# Fitting a helical minibinder to a DUF1877 family protein

How do you hold on to a surface that is oily and polar at once? That is the chemical problem posed by this site on a DUF1877 family protein from Listeriaceae. Aromatic and aliphatic side chains lie among exposed backbone groups. Covering the former is favorable, but burying the latter can be costly unless they find hydrogen-bond partners.

The target sequence: MGLHGYYYYIDEPGMREIKAGDESVFTLPMLLSLDEYWEIIHYIFCGKTKNGKTPWGYIVPLKIENEIRDSLATVYFIYPEQVRMAKDALFSITEEEFVATYSFKELKKAGLYGINWRTKKDKLEKELRINFQALRTFFNKVAQSDDCIIFYVV

Our starting binder, 88 residues long: PDFEKMYKETAEKAIAAQNSEDSKELLKEVRETIKTFSQEQKKQYIAGGKIYVDRFEKGELFDLNKQDKIKGSLALRLAVRMAEVAAQ

Predicted structure:
Amino acid sequence: MGLHGYYYYIDEPGMREIKAGDESVFTLPMLLSLDEYWEIIHYIFCGKTKNGKTPWGYIVPLKIENEIRDSLATVYFIYPEQVRMAKDALFSITEEEFVATYSFKELKKAGLYGINWRTKKDKLEKELRINFQALRTFFNKVAQSDDCIIFYVV
Amino acid sequence: PDFEKMYKETAEKAIAAQNSEDSKELLKEVRETIKTFSQEQKKQYIAGGKIYVDRFEKGELFDLNKQDKIKGSLALRLAVRMAEVAAQ
């Protein structure tokens, strides 16, 4: 069983309730799952596995400053301004530019979560293209409001 | 213990949850049940749970809409995590 990345969105009062333990993600609408590809995607945007530079590091928000302490999962949040920055970054490049940023050979060498000896180049590219478009759709939708995003790795 | 029944009930309760109280009660029940396990039972629960999650997420166990698959998937993954933490 591999780790999957999950995205939820909620307004700021609701985010405070999540942080306080008074709200559960089971009752939030789930908008996106990256399956096992969350670290690979962060790496493609940022050139490193976590703490990627703004704005790219907010797309798969693996930044230590945004981490919420949790006993079971790794949880990150980003504020509405950070959501808008990530959306603008996602829309600043095309799908073809995204896939041109990496090579399969380099991804396999980088020791990334979600890649192993069984990983096929064409299947990985297909999944990355699907996830890129899903991220653009998700961030564009959330950026139209003053909502936060929660990102769950579990 | 009948672990497969436990995984199924966890997923069903997660899907049925309508508010945070339902979700918190589910997680509390799972945590308390895991506390009653021997160390060997925790290992078996974890191993079986990982297999069950894989089958669940592949759609082999239920015919669910996208939202319900995710609710069940997350709940099952958290249940396995609780047992892993408890086995440490």

Every structure and binding effect here is predicted by computation, and none is measured in a laboratory.

At the start, the binder's fourth helix makes most of the contacts, reaching from the target's Met1 across Tyr6 and Val154 to Phe26 and Leu72. Its second helix also meets target Phe26, and its third meets target Met1. Each round makes replacements in the binder and compares the result with the baseline, the best design so far.

## Round 1: p.Ala75Tyr and p.Arg81Phe

We begin with p.Ala75Tyr and p.Arg81Phe, and the predicted effect is strongly negative. Both sit on helix 4. In the baseline, Ala75 rests against target Phe26, while Arg81 hydrogen-bonds to the backbone of target Leu72 and lies against Leu72 and Val154. The variant cannot be placed reliably. Tyrosine may crowd its neighbors, and phenylalanine cannot donate that hydrogen bond, but we cannot separate their effects. We keep the starting design.

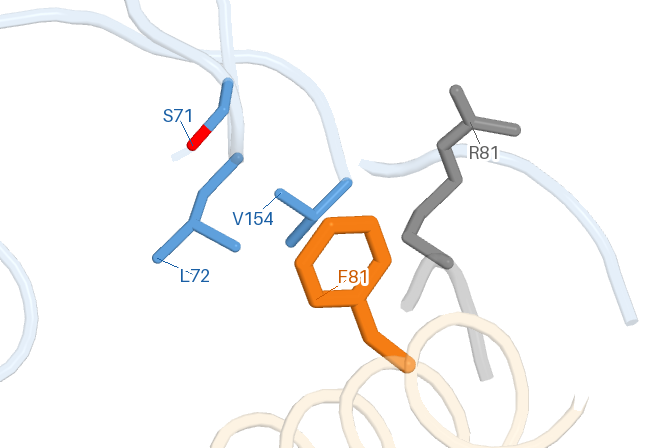
The p.Arg81Phe replacement near target Ser71, Leu72 and Val154, with the old side chain gray, the new one orange and target residues blue. Only one of the repeated predictions is pictured each time, with dashes for its possible hydrogen bonds; some don't hold up in repeat predictions, and the text doesn't count them.

## Round 2: p.Gln67Val

For p.Gln67Val, the predicted effect is negative. Gln67, on helix 4, hydrogen-bonds to the backbone of target Leu28 and touches Met30. Valine holds no lasting contact, and the binder shifts: its Ser23 and Leu74 leave target Phe26 for Thr27 and Met30, respectively. A short, nonpolar branch probably cannot replace the long polar tether. The baseline stands.

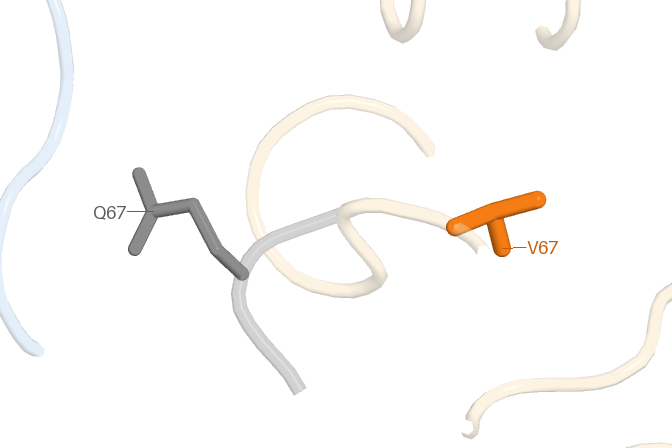
The p.Gln67Val replacement, with the old binder laid onto the new pose and no target residue close enough to draw.

## Round 3: p.Gln67Phe and p.Ala75Met

Pairing p.Gln67Phe with p.Ala75Met has a negative predicted effect. Phenylalanine gives up glutamine's backbone hydrogen bond and only grazes target Met30, while methionine fails to keep alanine's contact with target Phe26. The binder shifts, its Ser23 and Leu74 also leave Phe26, and its Ser73 loses a hydrogen bond to target Tyr6. New contacts with target Thr27 and Met30 apparently do not compensate, and neither replacement is kept.

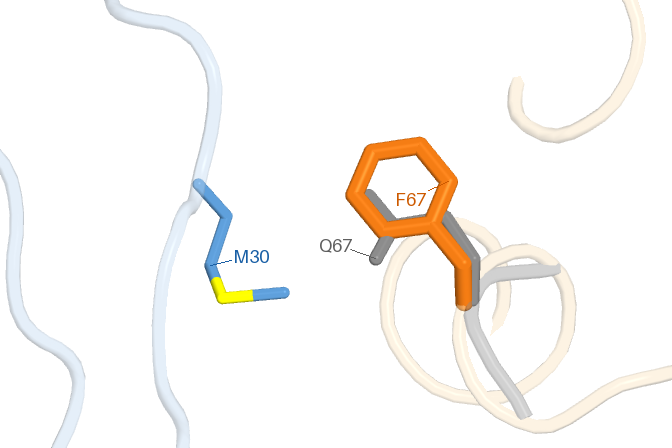
The p.Gln67Phe replacement beside target Met30, with the old binder laid onto the new pose.

## Round 4: p.Leu74Asn

With p.Leu74Asn, the predicted effect is positive. Leucine at this helix 4 position leans on target Phe26. Asparagine instead contacts target Tyr6 and Met30 and hydrogen-bonds to Tyr152. Tyrosine offers a hydroxyl as well as a ring, so a small, neutral amide plausibly suits this spot.

Elsewhere, binder Lys24 reaches target Thr27 and binder Val85 reaches target Leu72. Binder Ser23 lets go of target Phe26, and binder Arg77 loses its hydrogen bond to target Tyr6. The Asn74 design becomes the baseline.

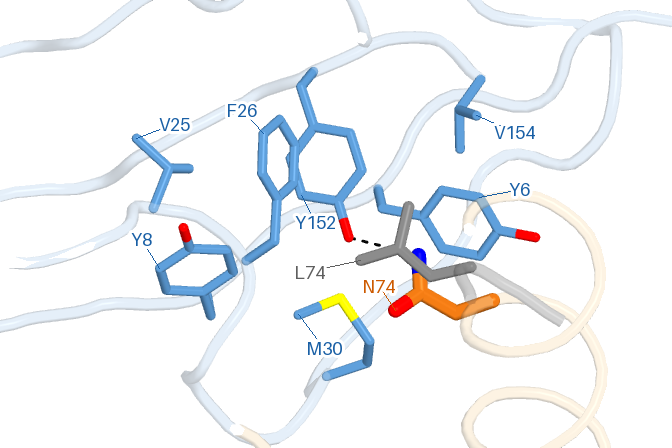
The p.Leu74Asn replacement among target residues including Tyr6, Phe26, Met30 and Tyr152.

## Round 5: p.Arg81Glu

Next comes p.Arg81Glu, with a large negative predicted effect. In our new baseline, Arg81 hydrogen-bonds to the backbone of the target loop at Ser71 and Leu72, and lies against Leu72 and Val154. With glutamate, no dependable pose emerges. Arginine can donate hydrogen bonds to backbone carbonyls, whereas a carboxylate would present oxygen to oxygen, a likely mismatch. Arg81 stays.

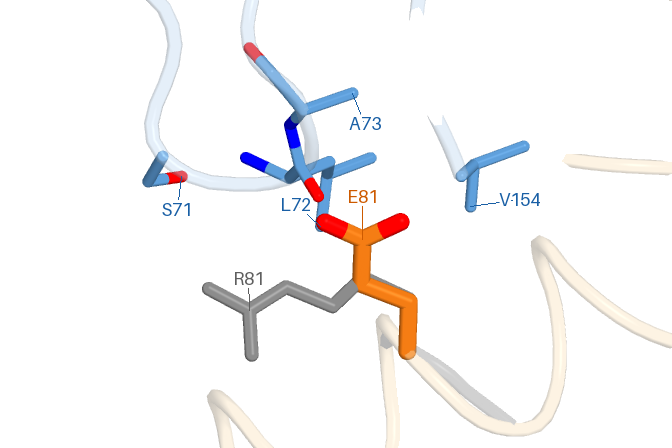
The p.Arg81Glu replacement near target Ser71, Leu72 and Val154, with the variant laid onto the earlier pose.

## Round 6: p.Asn74Asp

The predicted effect of p.Asn74Asp is strongly negative. Aspartate retains the contact with target Tyr6 and the hydrogen bond to Tyr152, but loses Met30. Binder Gln67 also loses its hydrogen bond, which in this baseline goes to the Met30 backbone, and binder Val85 leaves target Leu72. Since the two side chains are nearly the same shape, the likely cost is stripping water from a charge. We retain asparagine.

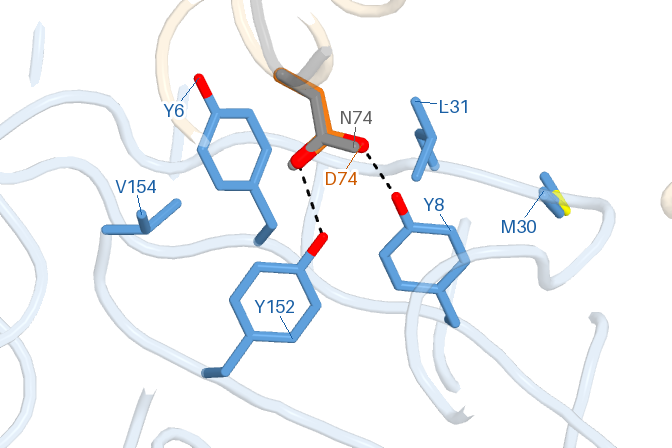
The p.Asn74Asp replacement near target Tyr6, Met30 and Tyr152.

## Round 7: p.Lys24Thr and p.Val80Met

Together, p.Lys24Thr and p.Val80Met give a sharply negative predicted effect. Beforehand, Lys24 on helix 2 contacts target Thr27, and Val80 on helix 4 only brushes target Met1. Afterward, the binder's position is uncertain. Threonine may lack the reach, or methionine may need too much room, and this pair cannot tell us which. Both are dropped.

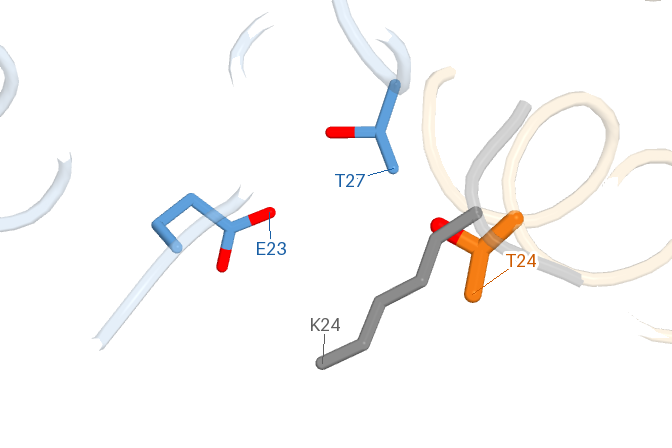
The p.Lys24Thr replacement near target Glu23 and Thr27.

## Round 8: p.Arg77Ala and p.Leu78Ala

Now take p.Arg77Ala with p.Leu78Ala: the predicted effect is strongly negative. Arg77, on helix 4, lies against target Met1, His4, Tyr6 and Val154, and hydrogen-bonds to His4 and to the backbone of Gly2 and Val154. Its neighbor Leu78 covers target Phe26 and Val154. The variant has no trustworthy pose, presumably because methyl groups supply neither that polar network nor that coverage. The baseline holds.

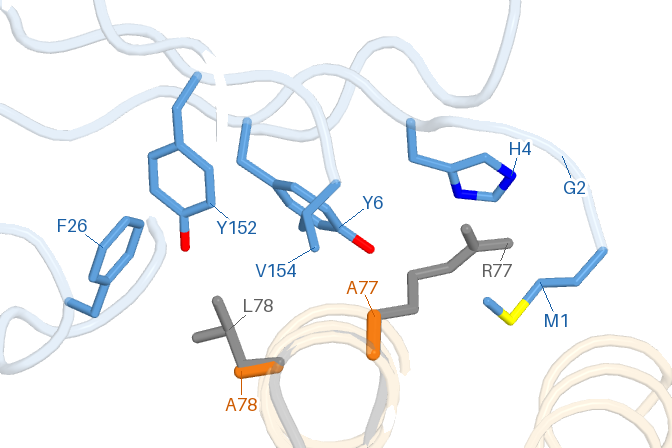
The p.Arg77Ala and p.Leu78Ala replacements near target Gly2, His4, Tyr6, Phe26 and Val154, with the variant laid onto the earlier pose.

## Round 9: p.Gln67Ile

For p.Gln67Ile, we find a large negative predicted effect. Glutamine's hydrogen bond to the backbone of target Met30 disappears, and isoleucine finds no steady partner. The pose moves, separating binder Arg81 from target Val154 and binder Val85 from target Leu72. As with valine and phenylalanine, losing a polar tether seems to let the helix slide. Gln67 remains.

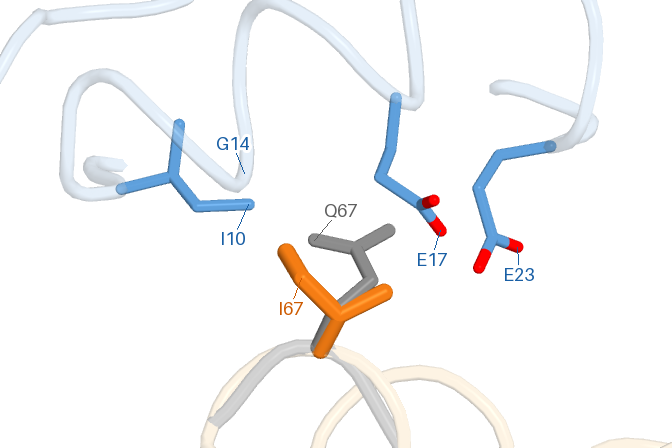
The p.Gln67Ile replacement near target Ile10, Gly14, Glu17 and Glu23, with the old binder laid onto the new pose.

## Round 10: p.Lys50Asn

The replacement p.Lys50Asn is strongly negative in its predicted effect. Lys50, on helix 3, lies against target Met1, and with asparagine the complex has no well-defined arrangement. Lysine's long hydrocarbon stem may provide a nonpolar surface that a short amide cannot, though this contact alone hardly explains so large a loss. We keep lysine.

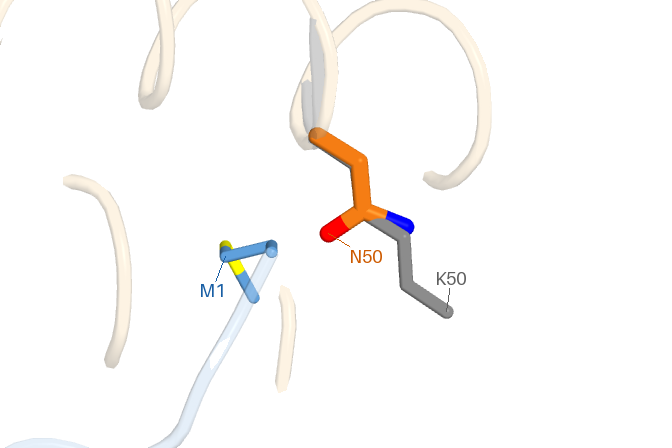
The p.Lys50Asn replacement beside target Met1, with the variant laid onto the earlier pose.

## Round 11: p.Arg81Tyr

With p.Arg81Tyr, the predicted effect is heavily negative. Where arginine bonds to the backbone of target Ser71 and Leu72, tyrosine leaves us without a reliable pose. Its hydroxyl can donate a hydrogen bond, but on a rigid ring it probably cannot copy the geometry of a flexible guanidinium-tipped chain. The baseline is unchanged.

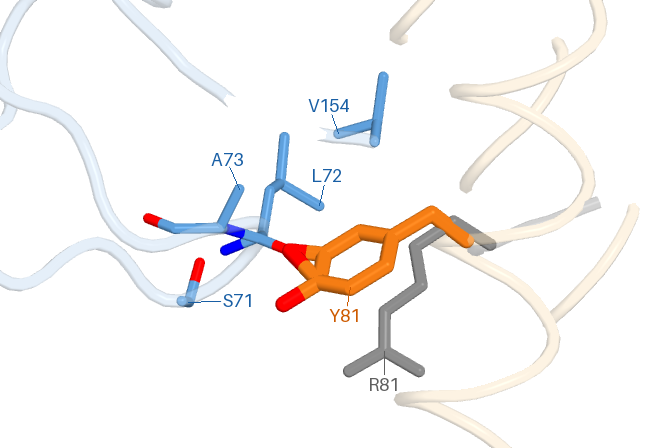
The p.Arg81Tyr replacement near target Ser71, Leu72 and Val154.

## Round 12: p.Asn74Leu and p.Val80Ile

Combining p.Asn74Leu and p.Val80Ile yields a negative predicted effect. The restored leucine touches target Tyr6, Tyr8 and Phe26 but gives up Met30 and the hydrogen bond to Tyr152. Isoleucine firms up valine's glancing contact with target Met1, and binder Ile70 gains target Leu31. However, binder Gln67 loses its backbone hydrogen bond, and binder Arg81 and Val85 lose target Val154 and Leu72, respectively. The result agrees with round 4, although isoleucine's own effect is unresolved. Neither replacement goes forward.

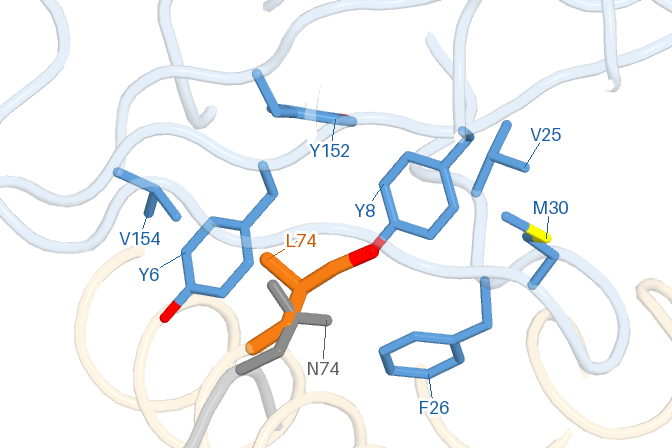
The p.Asn74Leu replacement among target residues including Tyr6, Tyr8, Phe26 and Tyr152.

## Round 13: p.Ser20Lys and p.Arg77Leu

The pair p.Ser20Lys and p.Arg77Leu has a strongly negative predicted effect. Ser20, on helix 2, only skims target Thr27, Leu28 and Pro29, whereas Arg77 is closely engaged with both ends of the target chain. The variant cannot be positioned with confidence. Leucine's inability to replace arginine's hydrogen bonds is a plausible cause, but the added lysine may contribute. We discard both.

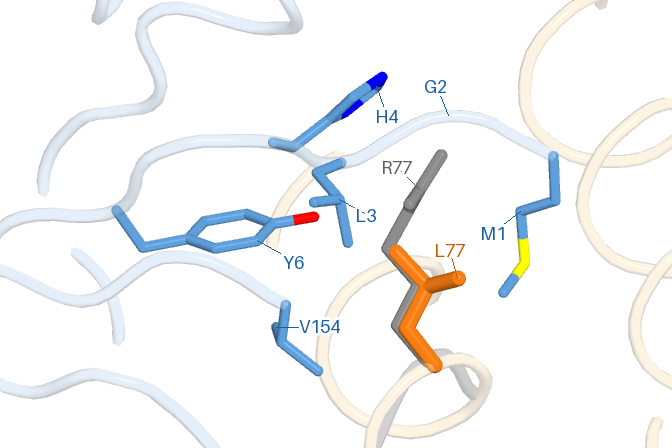
The p.Arg77Leu replacement near target Met1, Gly2, His4, Tyr6 and Val154, with the variant laid onto the earlier pose.

## Round 14: p.Arg77Asn

On its own, p.Arg77Asn produces a large negative predicted effect. Asparagine hydrogen-bonds to target Tyr6 and touches Val154, but loses arginine's contacts with Met1, Gly2 and His4 and the bond to the Val154 backbone. The pose shifts, binder Val53 leaves target Met1, and binder Gln67 loses its hydrogen bond. Here the position is isolated, and polarity alone seems insufficient without arginine's reach and charge. Arg77 stays.

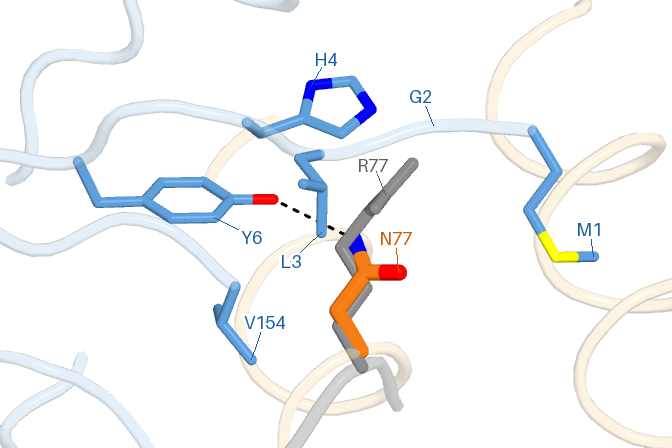
The p.Arg77Asn replacement near target Met1, Gly2, His4, Tyr6 and Val154.

## Round 15: p.Val53Gly and p.Arg77Pro

For p.Val53Gly with p.Arg77Pro, the predicted effect is severely negative. Glycine removes the helix 3 side chain that rests on target Met1, and proline removes arginine's hydrogen-bonding network. No credible pose results. Both residues also tend to destabilize helices, so the binder's own fold may suffer. The baseline carries on.

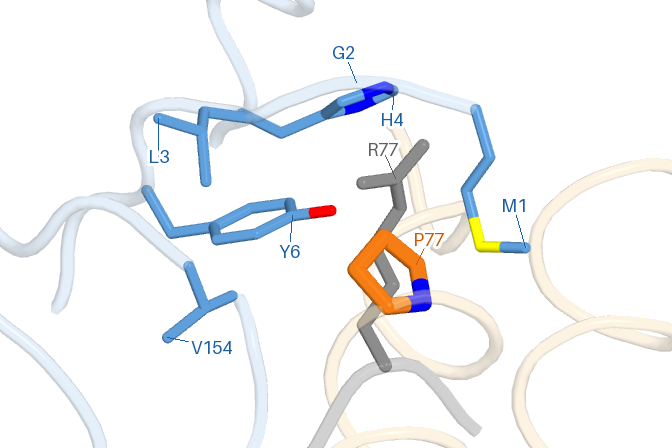
The p.Arg77Pro replacement near target Met1, Gly2, His4, Tyr6 and Val154.

## Round 16: p.Arg81Ile

A strongly negative predicted effect follows p.Arg81Ile. Isoleucine could in principle cover target Leu72 and Val154, as arginine does, but its side chain offers nothing to the loop's backbone, and the binder's placement becomes unreliable. All the variants at this position are consistent with a need for a long, flexible hydrogen-bond donor. We keep Arg81.

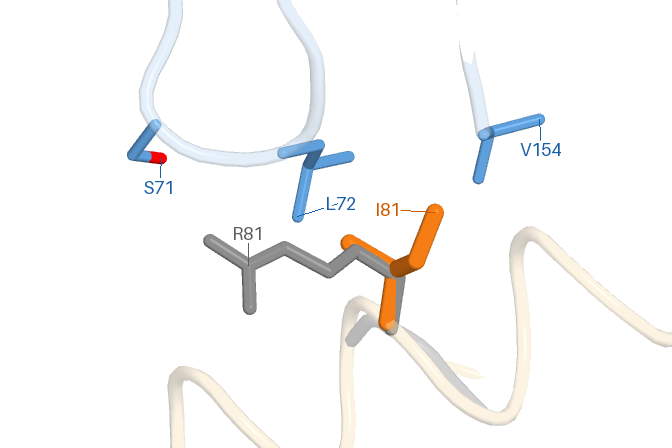
The p.Arg81Ile replacement near target Ser71, Leu72 and Val154, with the variant laid onto the earlier pose.

## Round 17: p.Glu21Asp and p.Asp68Asn

Taken together, p.Glu21Asp and p.Asp68Asn have a positive predicted effect. Neither position 21 on helix 2 nor position 68 on helix 4 holds a steady target contact, before or after. The only contact gained is between binder Val85 and target Ser71, so the contacts do not really explain the result. Removing a negative charge or subtly adjusting a helix might help, but neither replacement can claim the credit alone. Both enter the baseline.

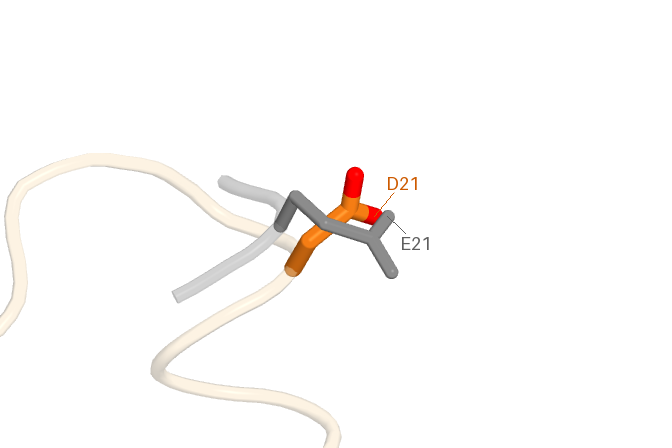
The p.Glu21Asp replacement, with no target residue close enough to draw.

## Round 18: p.Val53Leu and p.Ile70Leu

With p.Val53Leu and p.Ile70Leu, the predicted effect is strongly negative. In the baseline, Val53 meets target Met1, and Ile70 on helix 4 nestles against target Tyr6, Leu31, Leu32 and Ser33. The variant yields no dependable pose. Both replacements stay hydrophobic but move a branch farther from the backbone, suggesting that shape matters at one or both positions. Neither is adopted.

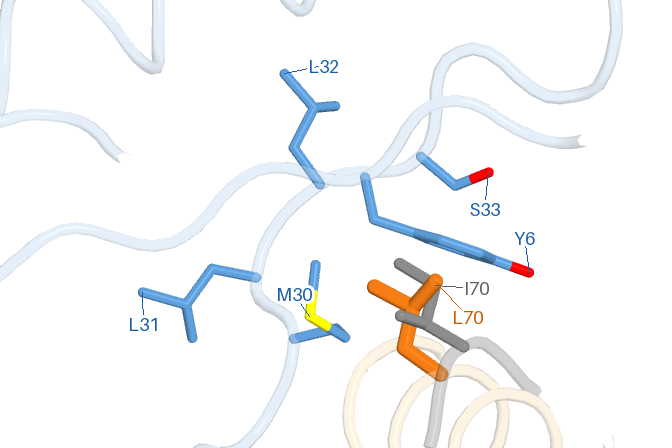
The p.Ile70Leu replacement near target Tyr6, Met30, Leu31, Leu32 and Ser33.

## What this target wants from a binder

The best design comes from round 17 and carries p.Glu21Asp, p.Asp68Asn and p.Leu74Asn. Its interface is confidently modelled, and its predicted improvement over the start is large.

The final sequence: PDFEKMYKETAEKAIAAQNSDDSKELLKEVRETIKTFSQEQKKQYIAGGKIYVDRFEKGELFDLNKQNKIKGSNALRLAVRMAEVAAQ

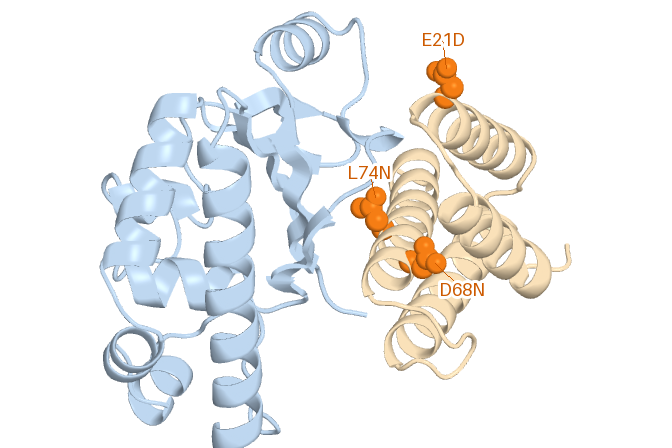
The whole final complex, with the target pale blue, the binder pale orange and side chains that differ from the start as orange spheres.

The predictions favor a fourth helix with long hydrogen-bond donors at positions 77 and 81. Arg77 engages target Gly2, His4 and Val154, while Arg81 engages the backbone of target Ser71 and Leu72. At binder position 74, they favor a neutral amide facing target Tyr6 and Tyr152. They also prefer Gln67 to the hydrophobic alternatives tried, although it holds no steady contact in the final model.

Around these sit nonpolar contacts. Binder Ile70 meets target Tyr6 and the Leu31 to Ser33 strand, binder Leu27 and Leu78 cover target Phe26, and binder Met82 and Val85 meet target Leu72 and Ser71. The binder's long Lys50 and branched Val53 flank target Met1, and its Lys24 forms a salt bridge with target Glu23. Apart from Lys50, these residues are either untested or changed only in pairs, so their individual roles are less certain.

The predictions disfavor acids at binder positions 74 and 81, shorter side chains at 50 and 77, and hydrophobic groups in place of donors that reach the target's backbone. What they favor is close nonpolar contact, held in register by polar side chains of suitable length and charge.